# A helical minibinder against SoFic

An arginine stands out from a stripe of isoleucines on one helix of SoFic, a bacterial adenosine monophosphate-protein transferase. That helix and its neighbours formed the site for a 66-residue, three-helix minibinder.

Target sequence (possibly a single domain of the protein): MLNGIEQISKETIVLIAKIRELIFEYKNLLRDNYKFYSQDLLNNLFKHPYTKIEFIERDLGISRITAAKYLNELAKGGLLKKQKLGTGNYYINERLMNLLTMKE

Starting binder: SEEEIDEIIEEKAEELAKAGSVKEARKIAKKLVKELEKAADTDDEKLFVNTVDMFFDKRYFKEENQ

A model of the two together, with the target as the first chain:
């Protein structure tokens, strides 16, 4: 049984590898399936385990209507999960969230 | 470059394996992120490093607020 410090070291390396794989997979999925793919979109989806219309507006420099369209298409395609929290809609990157919280 | 990033990760993994405390391990992880930031050239590499930074901040660095 590895001690607690050895466990932290292993978790760190495994986590880094999983993050690398996830970004690569999302980039390919976005690029292959969505004409609106951009580096700014990919970057936004990985800044936090969730995003919002306002974040996409700001980061991509596009209209609110266009930002909502992009996010709803990604949710329909399964890359994000749209969830209403309080007064706003959040678009959850579930696979990234799971890595952050459940140590996949 | 990817080679530089791989070398940094391997080096810091060895340092983490030798760490004598959780506090020391957190310092090594913070230095890992800083070294990765210097090595990242492409937009994809920069995104990777920023994501690692976010994960380490959430998982490992919250306790440094004390």
């Amino acid at each position: 049984m590895l001690n607690g410090i050895e466990q932290i070291s292993k978790e760190t390396i495994v986590l880094i590898a999983k993050i690398r794989e996830l970004i690569f997979e999302y980039k390919n999925l976005l690029r292959d399936n969505y004409k609106f793919y951009s580096q700014d979109l990919l970057n936004n989806l990985f800044k936090h385990p969730y995003t919002k219309i306002e974040f996409i507006e700001r980061d991509l420099g596009i209209s609110r209507i266009t930002a909502a369209k992009y996010l709803n298409e990604l949710a329909k395609g399964g890359l994000l999960k749209k969830q209403k929290l309080g007064t706003g809609n959040y678009y959850i990157n579930e696979r990234l969230m799971n890595l952050l919280t459940m140590k996949e | 470059s990817e080679e530089e990033i791989d070398e940094i990760i391997e080096e810091k993994a060895e340092e983490l394996a030798k760490a004598g405390s959780v506090k020391e391990a957190r310092k090594i992880a913070k230095k890992l992120v800083k070294e990765l930031e210097k090595a990242a050239d492409t937009d994809d590499e920069k995104l990777f490093v920023n994501t690692v930074d976010m994960f380490f901040d959430k998982r490992y660095f919250k306790e440094e607020n004390q």

Every structure here was computed, and every binding outcome was inferred from those models rather than measured. Each variant was made from the best design so far, the parent, and compared with it. All substitutions were in the binder.

## The rim of the site

The first variant was Ala25Leu, in helix 2, where the alanine had no lasting contact with the target. The substitution pushed predicted binding upward. The leucine lay against target Ile5 and Ile8, probably because its longer side chain could cover hydrophobic surface that a methyl group could not reach. This variant became the parent.

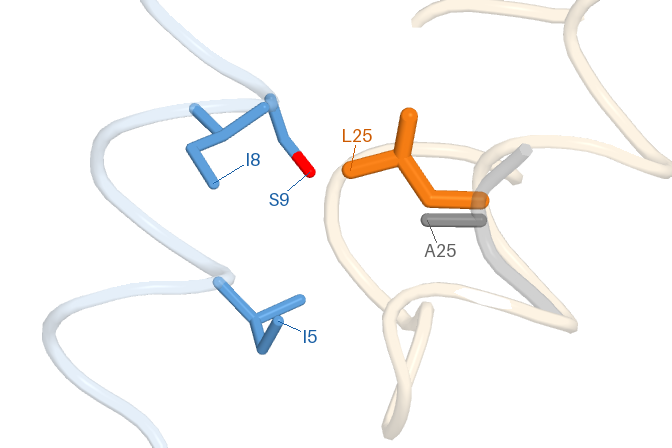
Ala25Leu beside target Ile5, Ile8 and Ser9, with the old side chain in gray, the new one in orange and target residues in blue. Only one of the repeated predictions is pictured each time, with dashes for its possible hydrogen bonds; the description keeps to bonds found in a majority of the models.

Asp44Tyr replaced a helix 3 aspartate that formed a salt bridge with target Lys27 and a hydrogen bond with target Gln39. Predicted affinity decreased relative to the parent. The tyrosine rested against target Ile23 and Lys27 but kept neither polar interaction, which suggested that this spot valued a negative charge over extra packing.

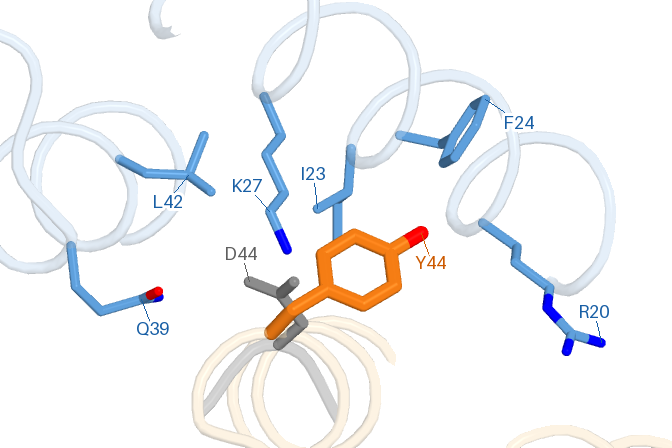
Asp44Tyr with target Ile23, Lys27 and Gln39.

Ala19Met/Ser21Trp/Phe56Asn changed two loop residues that only grazed target Ile5, along with a helix 3 phenylalanine that covered target Thr12 and Ile16. Together they lowered predicted affinity sharply, and the complex could no longer be modelled reliably. Crowding at the loop or the loss of the aromatic ring may have been responsible, but the variant did not separate them.

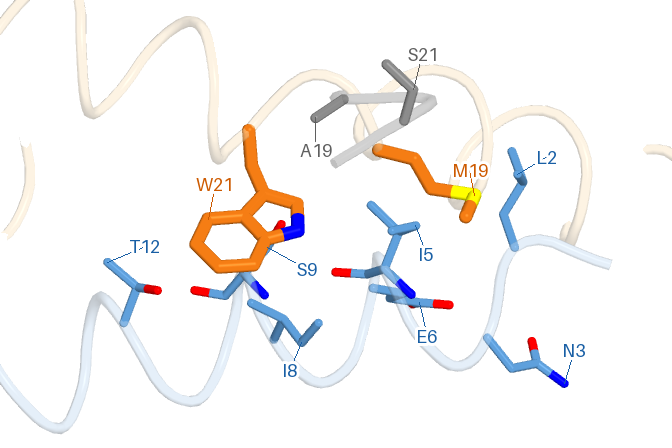
Ser21Trp and Ala19Met, laid onto the parent's pose, near target Ile5, Ile8 and Ser9.

Glu35Asp/Tyr60Ile paired a helix 2 position away from the target with a helix 3 tyrosine that touched target Thr12 and hydrogen-bonded to it. Predicted binding went down. Asp35 stayed out of contact, while Ile60 only brushed the threonine and had no hydroxyl to offer it. The lost hydrogen bond may have contributed, although packing also shifted elsewhere and neither substitution was tested alone.

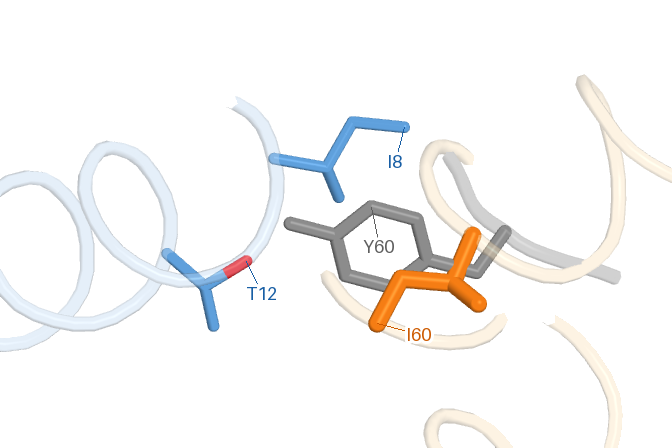
Tyr60Ile with target Ile8 and Thr12.

## Along helix 3

Lys58Arg altered a helix 3 lysine that leaned on target Leu100. It moved predicted binding essentially nowhere. The arginine made the same contact, presumably because both side chains offer a leucine a similar aliphatic stalk. The parent was retained.

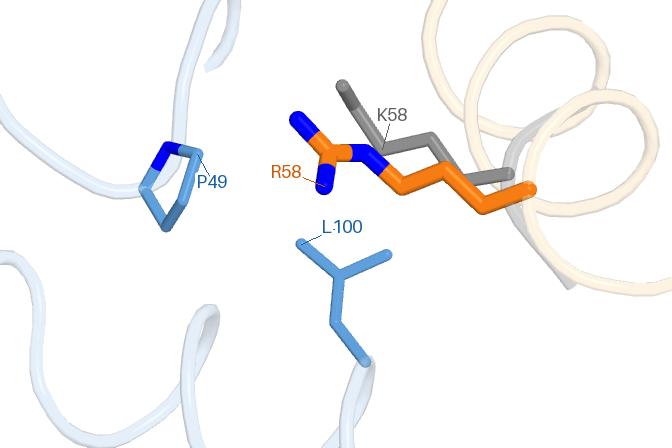
Lys58Arg near target Pro49 and Leu100.

Asp43Glu lengthened a helix 3 residue that sat against target Gln39. Predicted affinity was maintained, and the parent stayed. The glutamate met the same glutamine, so the extra methylene apparently brought no new partner within reach.

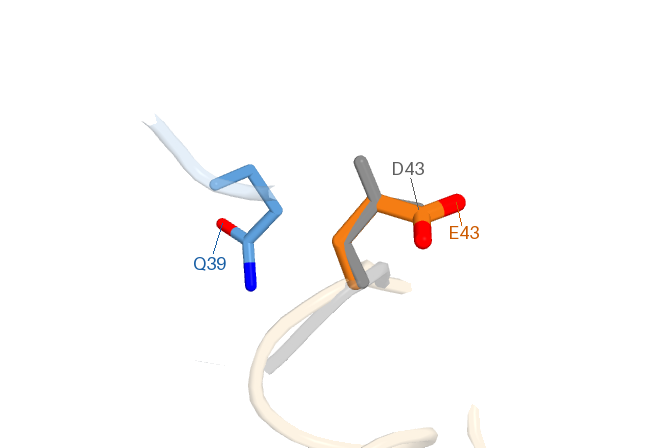
Asp43Glu beside target Gln39.

Next came Ala17Leu/Phe55Leu/Lys58Ile. In helix 1, Ala17 had only marginal contact with target Ser9. In helix 3, Phe55 sat among target Leu15, Ile19, Leu96, Leu99 and Leu100, and Lys58 lay against that last leucine. The combination raised predicted affinity and became the parent.

Leu17 reached target Lys10 and Ile13, Leu55 kept target Leu15, Ile19 and Leu100, and Ile58 stayed on target Leu100. Binder Met54 also gained contact with target Lys47 and Leu100. Wider coverage by helix 1 and a better nonpolar fit around target Leu100 were both plausible reasons, but no single substitution could be credited.

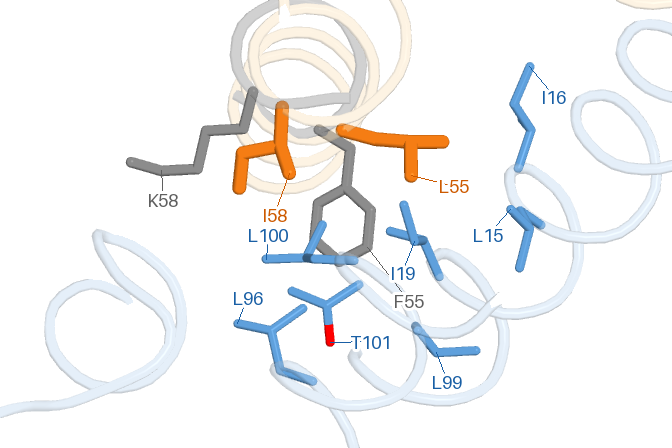
Phe55Leu and Lys58Ile among target Leu15, Ile19, Leu96, Leu99 and Leu100.

## The target's N-terminal end

Leu16Met/Val22Met changed a helix 1 leucine with a backbone hydrogen bond to target Ser9 and a helix 2 valine that just reached target Ile5. Predicted binding went up. Met16 kept the hydrogen bond and also lay against target Thr12, while Met22 settled onto target Ile5 and Ile8. Long, flexible methionines probably followed this surface better than the branched residues had, though their separate shares were unknown. Both were carried forward in the new parent.

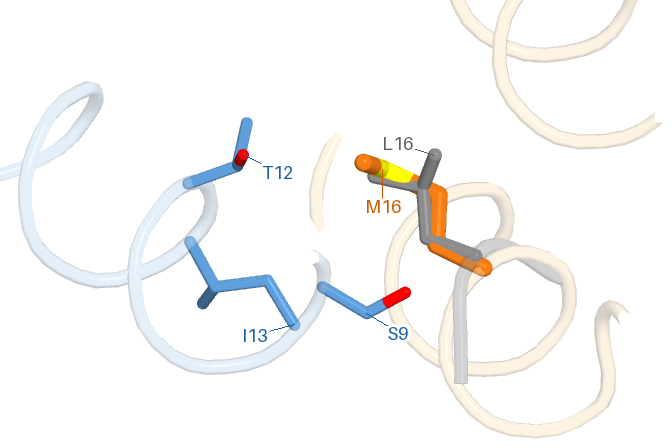
Leu16Met with target Ser9, Thr12 and Ile13.

Ala13Leu/Ser21Trp enlarged a helix 1 alanine that touched target Ile13 and the loop serine at the fringe of target Ile5. The pair pushed predicted binding steeply downward, leaving no dependable model of the complex. Both variants containing Ser21Trp had fared this way, so a bulky ring in the loop was a reasonable suspect. It was never tested alone, however, and Leu13 could also have crowded the interface.

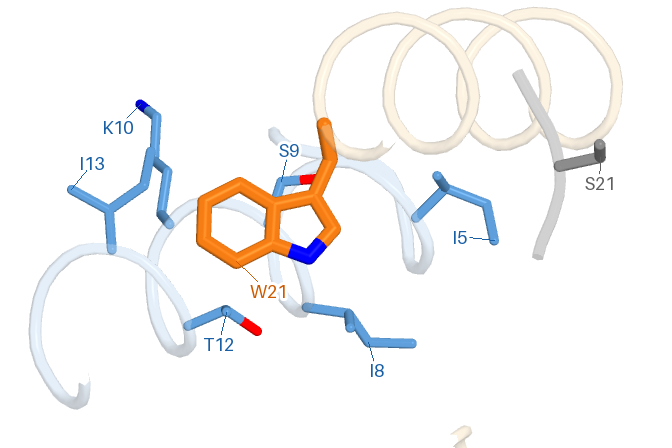
Ser21Trp, laid onto the parent's pose, near target Ile5, Ile8, Ser9 and Thr12.

## Beside the target's His48 loop

In Leu32Met/Met54Gln, the helix 2 leucine had skimmed target Ile16, and the helix 3 methionine had nestled against target Lys47, His48 and Leu100. Predicted affinity held at about the parent's level. Met32 made fuller contact with target Ile16. Gln54 stayed against target Leu100 and hydrogen-bonded to the backbone of target Phe46 and Lys47, perhaps offsetting the packing it gave up. The variant was not adopted.

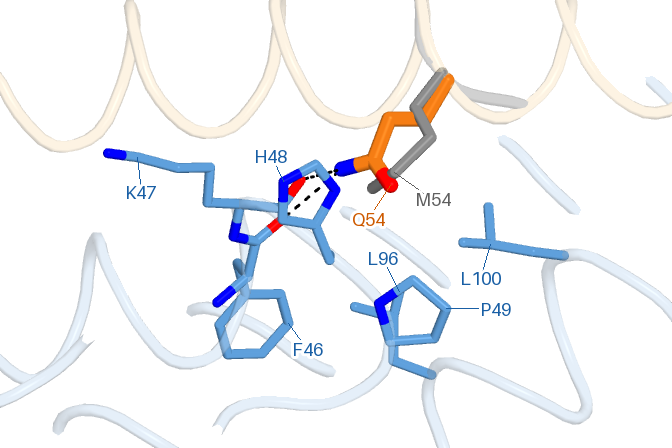
Met54Gln, from the double variant, with target Phe46, Lys47, His48 and Leu100.

Met54Gln was then made alone, replacing the same methionine beside target Lys47, His48 and Leu100. It lowered predicted affinity drastically, and no trustworthy binding pose emerged. The known contacts did not explain the difference from the double variant. One inference was that glutamine made this part of the interface fragile and dependent on context.

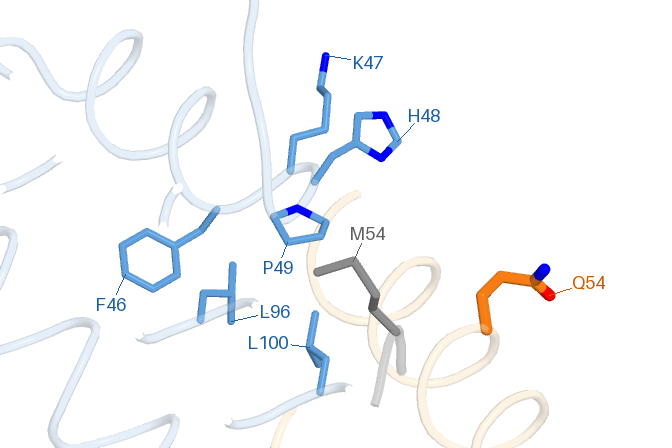
Met54Gln alone, laid onto the parent's pose, near target Lys47, His48 and Leu100.

Asp6Asn/Met54Gln/Tyr60Ile combined that substitution with two others. Asp6, in helix 1, formed a salt bridge with target Arg20, and Tyr60 touched target Ile8 and Thr12, hydrogen-bonding to the latter. Predicted binding stayed put, as did the parent. Asn6 hydrogen-bonded to the arginine, Gln54 again found the backbone of target Phe46 and Lys47, and Ile60 rested on target Thr12. The tyrosine was evidently replaceable in this setting, but the contacts did not show why the glutamine was tolerated.

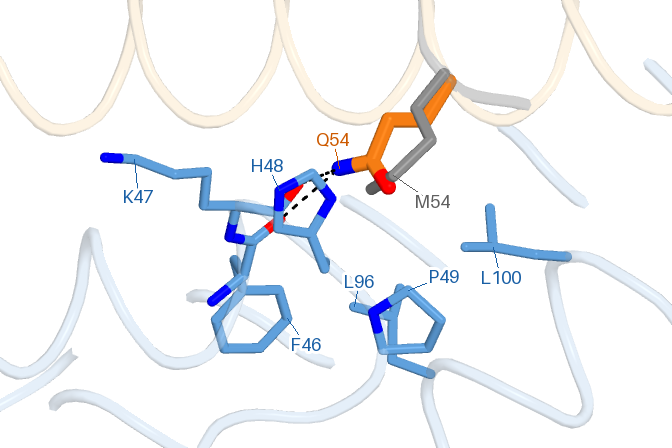
Met54Gln, from the variant with Asp6Asn and Tyr60Ile, beside target Phe46, Lys47 and Leu100.

Ile9Leu/Lys27Arg/Met54Gln again replaced the methionine at the target loop. Binder Ile9, in helix 1, lightly touched target Ile16 and Arg20, and binder Lys27, in helix 2, had no regular partner on the target. The trio drove predicted binding far down, and the binder could not be placed with any certainty. Met54Gln had done as much alone, so little could be concluded about its companions.

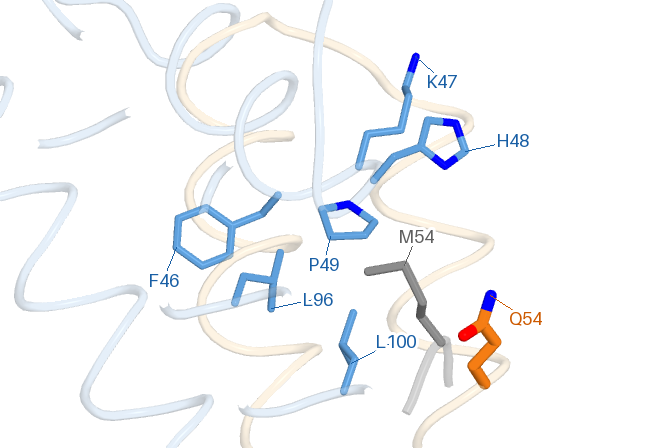
Met54Gln, from the variant with Ile9Leu and Lys27Arg, laid onto the parent's pose near target Lys47, His48 and Leu100.

Ala29Ser/Lys30Arg/Met54Gln joined the same methionine replacement to changes at two helix 2 positions without stable target contacts. Predicted affinity decreased greatly, and the modelled complex was unreliable. The glutamine was the likeliest cause, since it alone changed a residue at the interface.

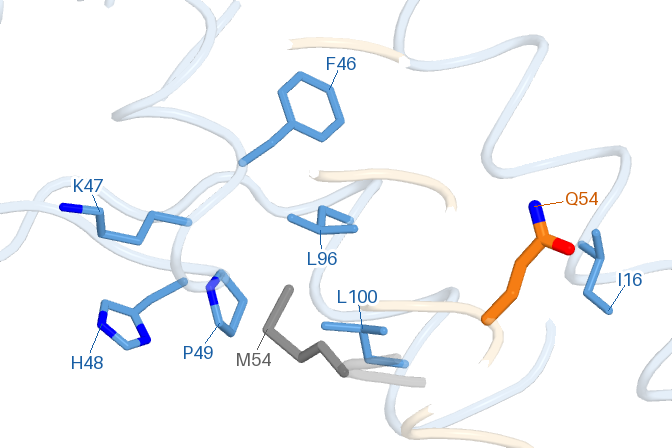
Met54Gln, from the variant with Ala29Ser and Lys30Arg, laid onto the parent's pose near target Lys47, His48 and Leu100.

## The isoleucine stripe and target Arg20

Leu32Met was made by itself, at the helix 2 position that skimmed target Ile16. It kept predicted affinity about unchanged. The methionine again lay more fully against the isoleucine, perhaps adding little because binder Phe48 and Val52 already covered that residue. The parent remained.

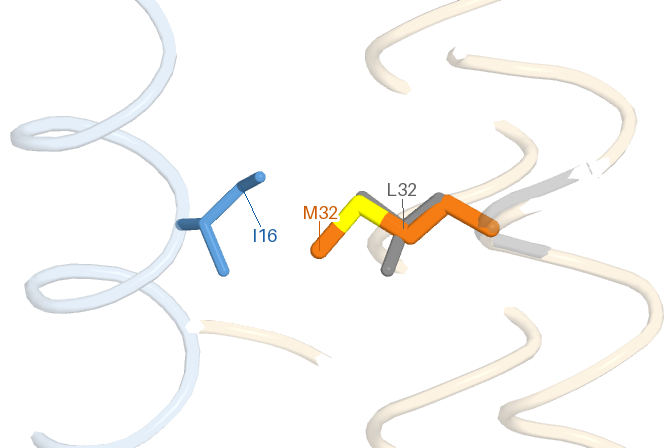
Leu32Met beside target Ile16.

Ala13Gly removed the helix 1 methyl group that touched target Ile13. Predicted binding stayed roughly where it was. The glycine hardly reached the isoleucine, but binder Ile9 gained contact with target Ile16, and binder Leu17 with target Ser9. These small adjustments may have compensated. The substitution was not kept.

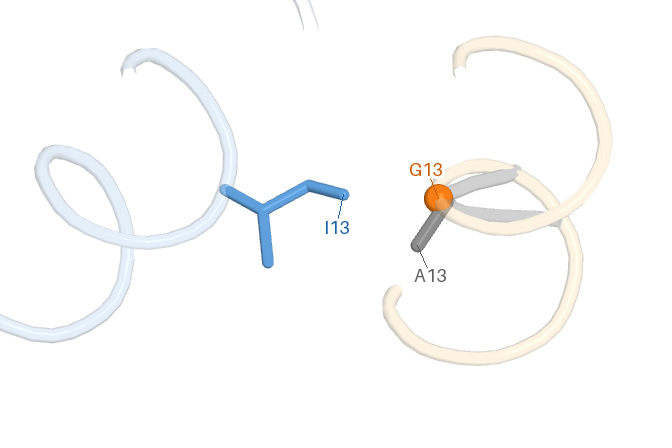
Ala13Gly beside target Ile13.

Glu3Ala/Asp6Asn/Leu32Met involved a helix 1 glutamate clear of the target, the aspartate paired with target Arg20, and the leucine near target Ile16. It left predicted binding essentially level with the parent. Ala3 made no lasting contact, Asn6 hydrogen-bonded to the arginine, and Met32 lay against the isoleucine. A neutral hydrogen-bond acceptor therefore seemed adequate at position 6.

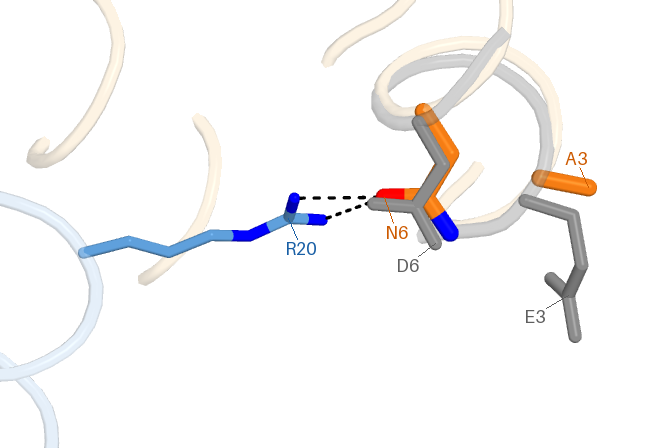
Asp6Asn and Glu3Ala near target Arg20.

## The interface as a whole

The best design was the last parent, Leu16Met/Ala17Leu/Val22Met/Ala25Leu/Phe55Leu/Lys58Ile. Its interface was modelled with confidence, and its predicted binding was far better than that of the starting binder.

Final binder: SEEEIDEIIEEKAEEMLKAGSMKELRKIAKKLVKELEKAADTDDEKLFVNTVDMLFDIRYFKEENQ

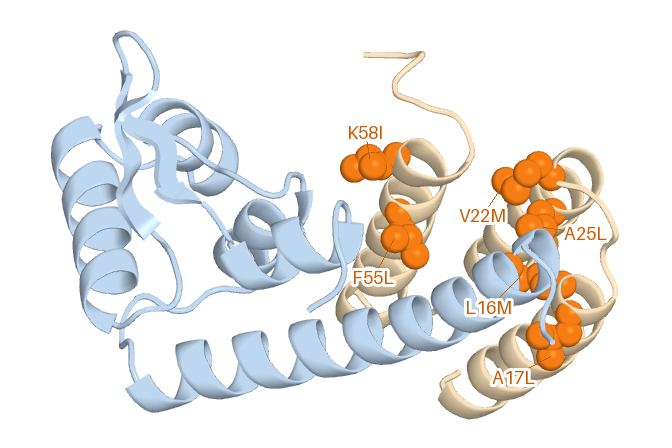
The final complex, with the target in pale blue, the binder in pale orange and side chains that differ from the start as orange spheres.

The predictions favored broad hydrophobic coverage of the target's helices. Helix 3 of the binder supplied the core, with Leu47 on target Ile23, Leu42 and Phe46, Phe48 and Val52 on target Ile16, and Leu55 and Ile58 around target Leu100. Every improved variant extended nonpolar contact toward the target's N-terminal end, through leucine or methionine at binder positions 22 and 25 against target Ile5 and Ile8, or at positions 16 and 17 against target Thr12 and Ile13.

Around that core, the models favored aspartate at binder position 44 for target Lys27 and Gln39, and methionine at position 54 beside target His48. Target Arg20 accepted aspartate or asparagine at position 6. Tyrosine at position 60 was the safer partner for target Thr12, and binder Arg59, never varied, paired with target Glu11. The predictions argued against tyrosine at position 44, against glutamine at position 54, which was tolerated only in some combinations, and, less certainly, against tryptophan at loop position 21.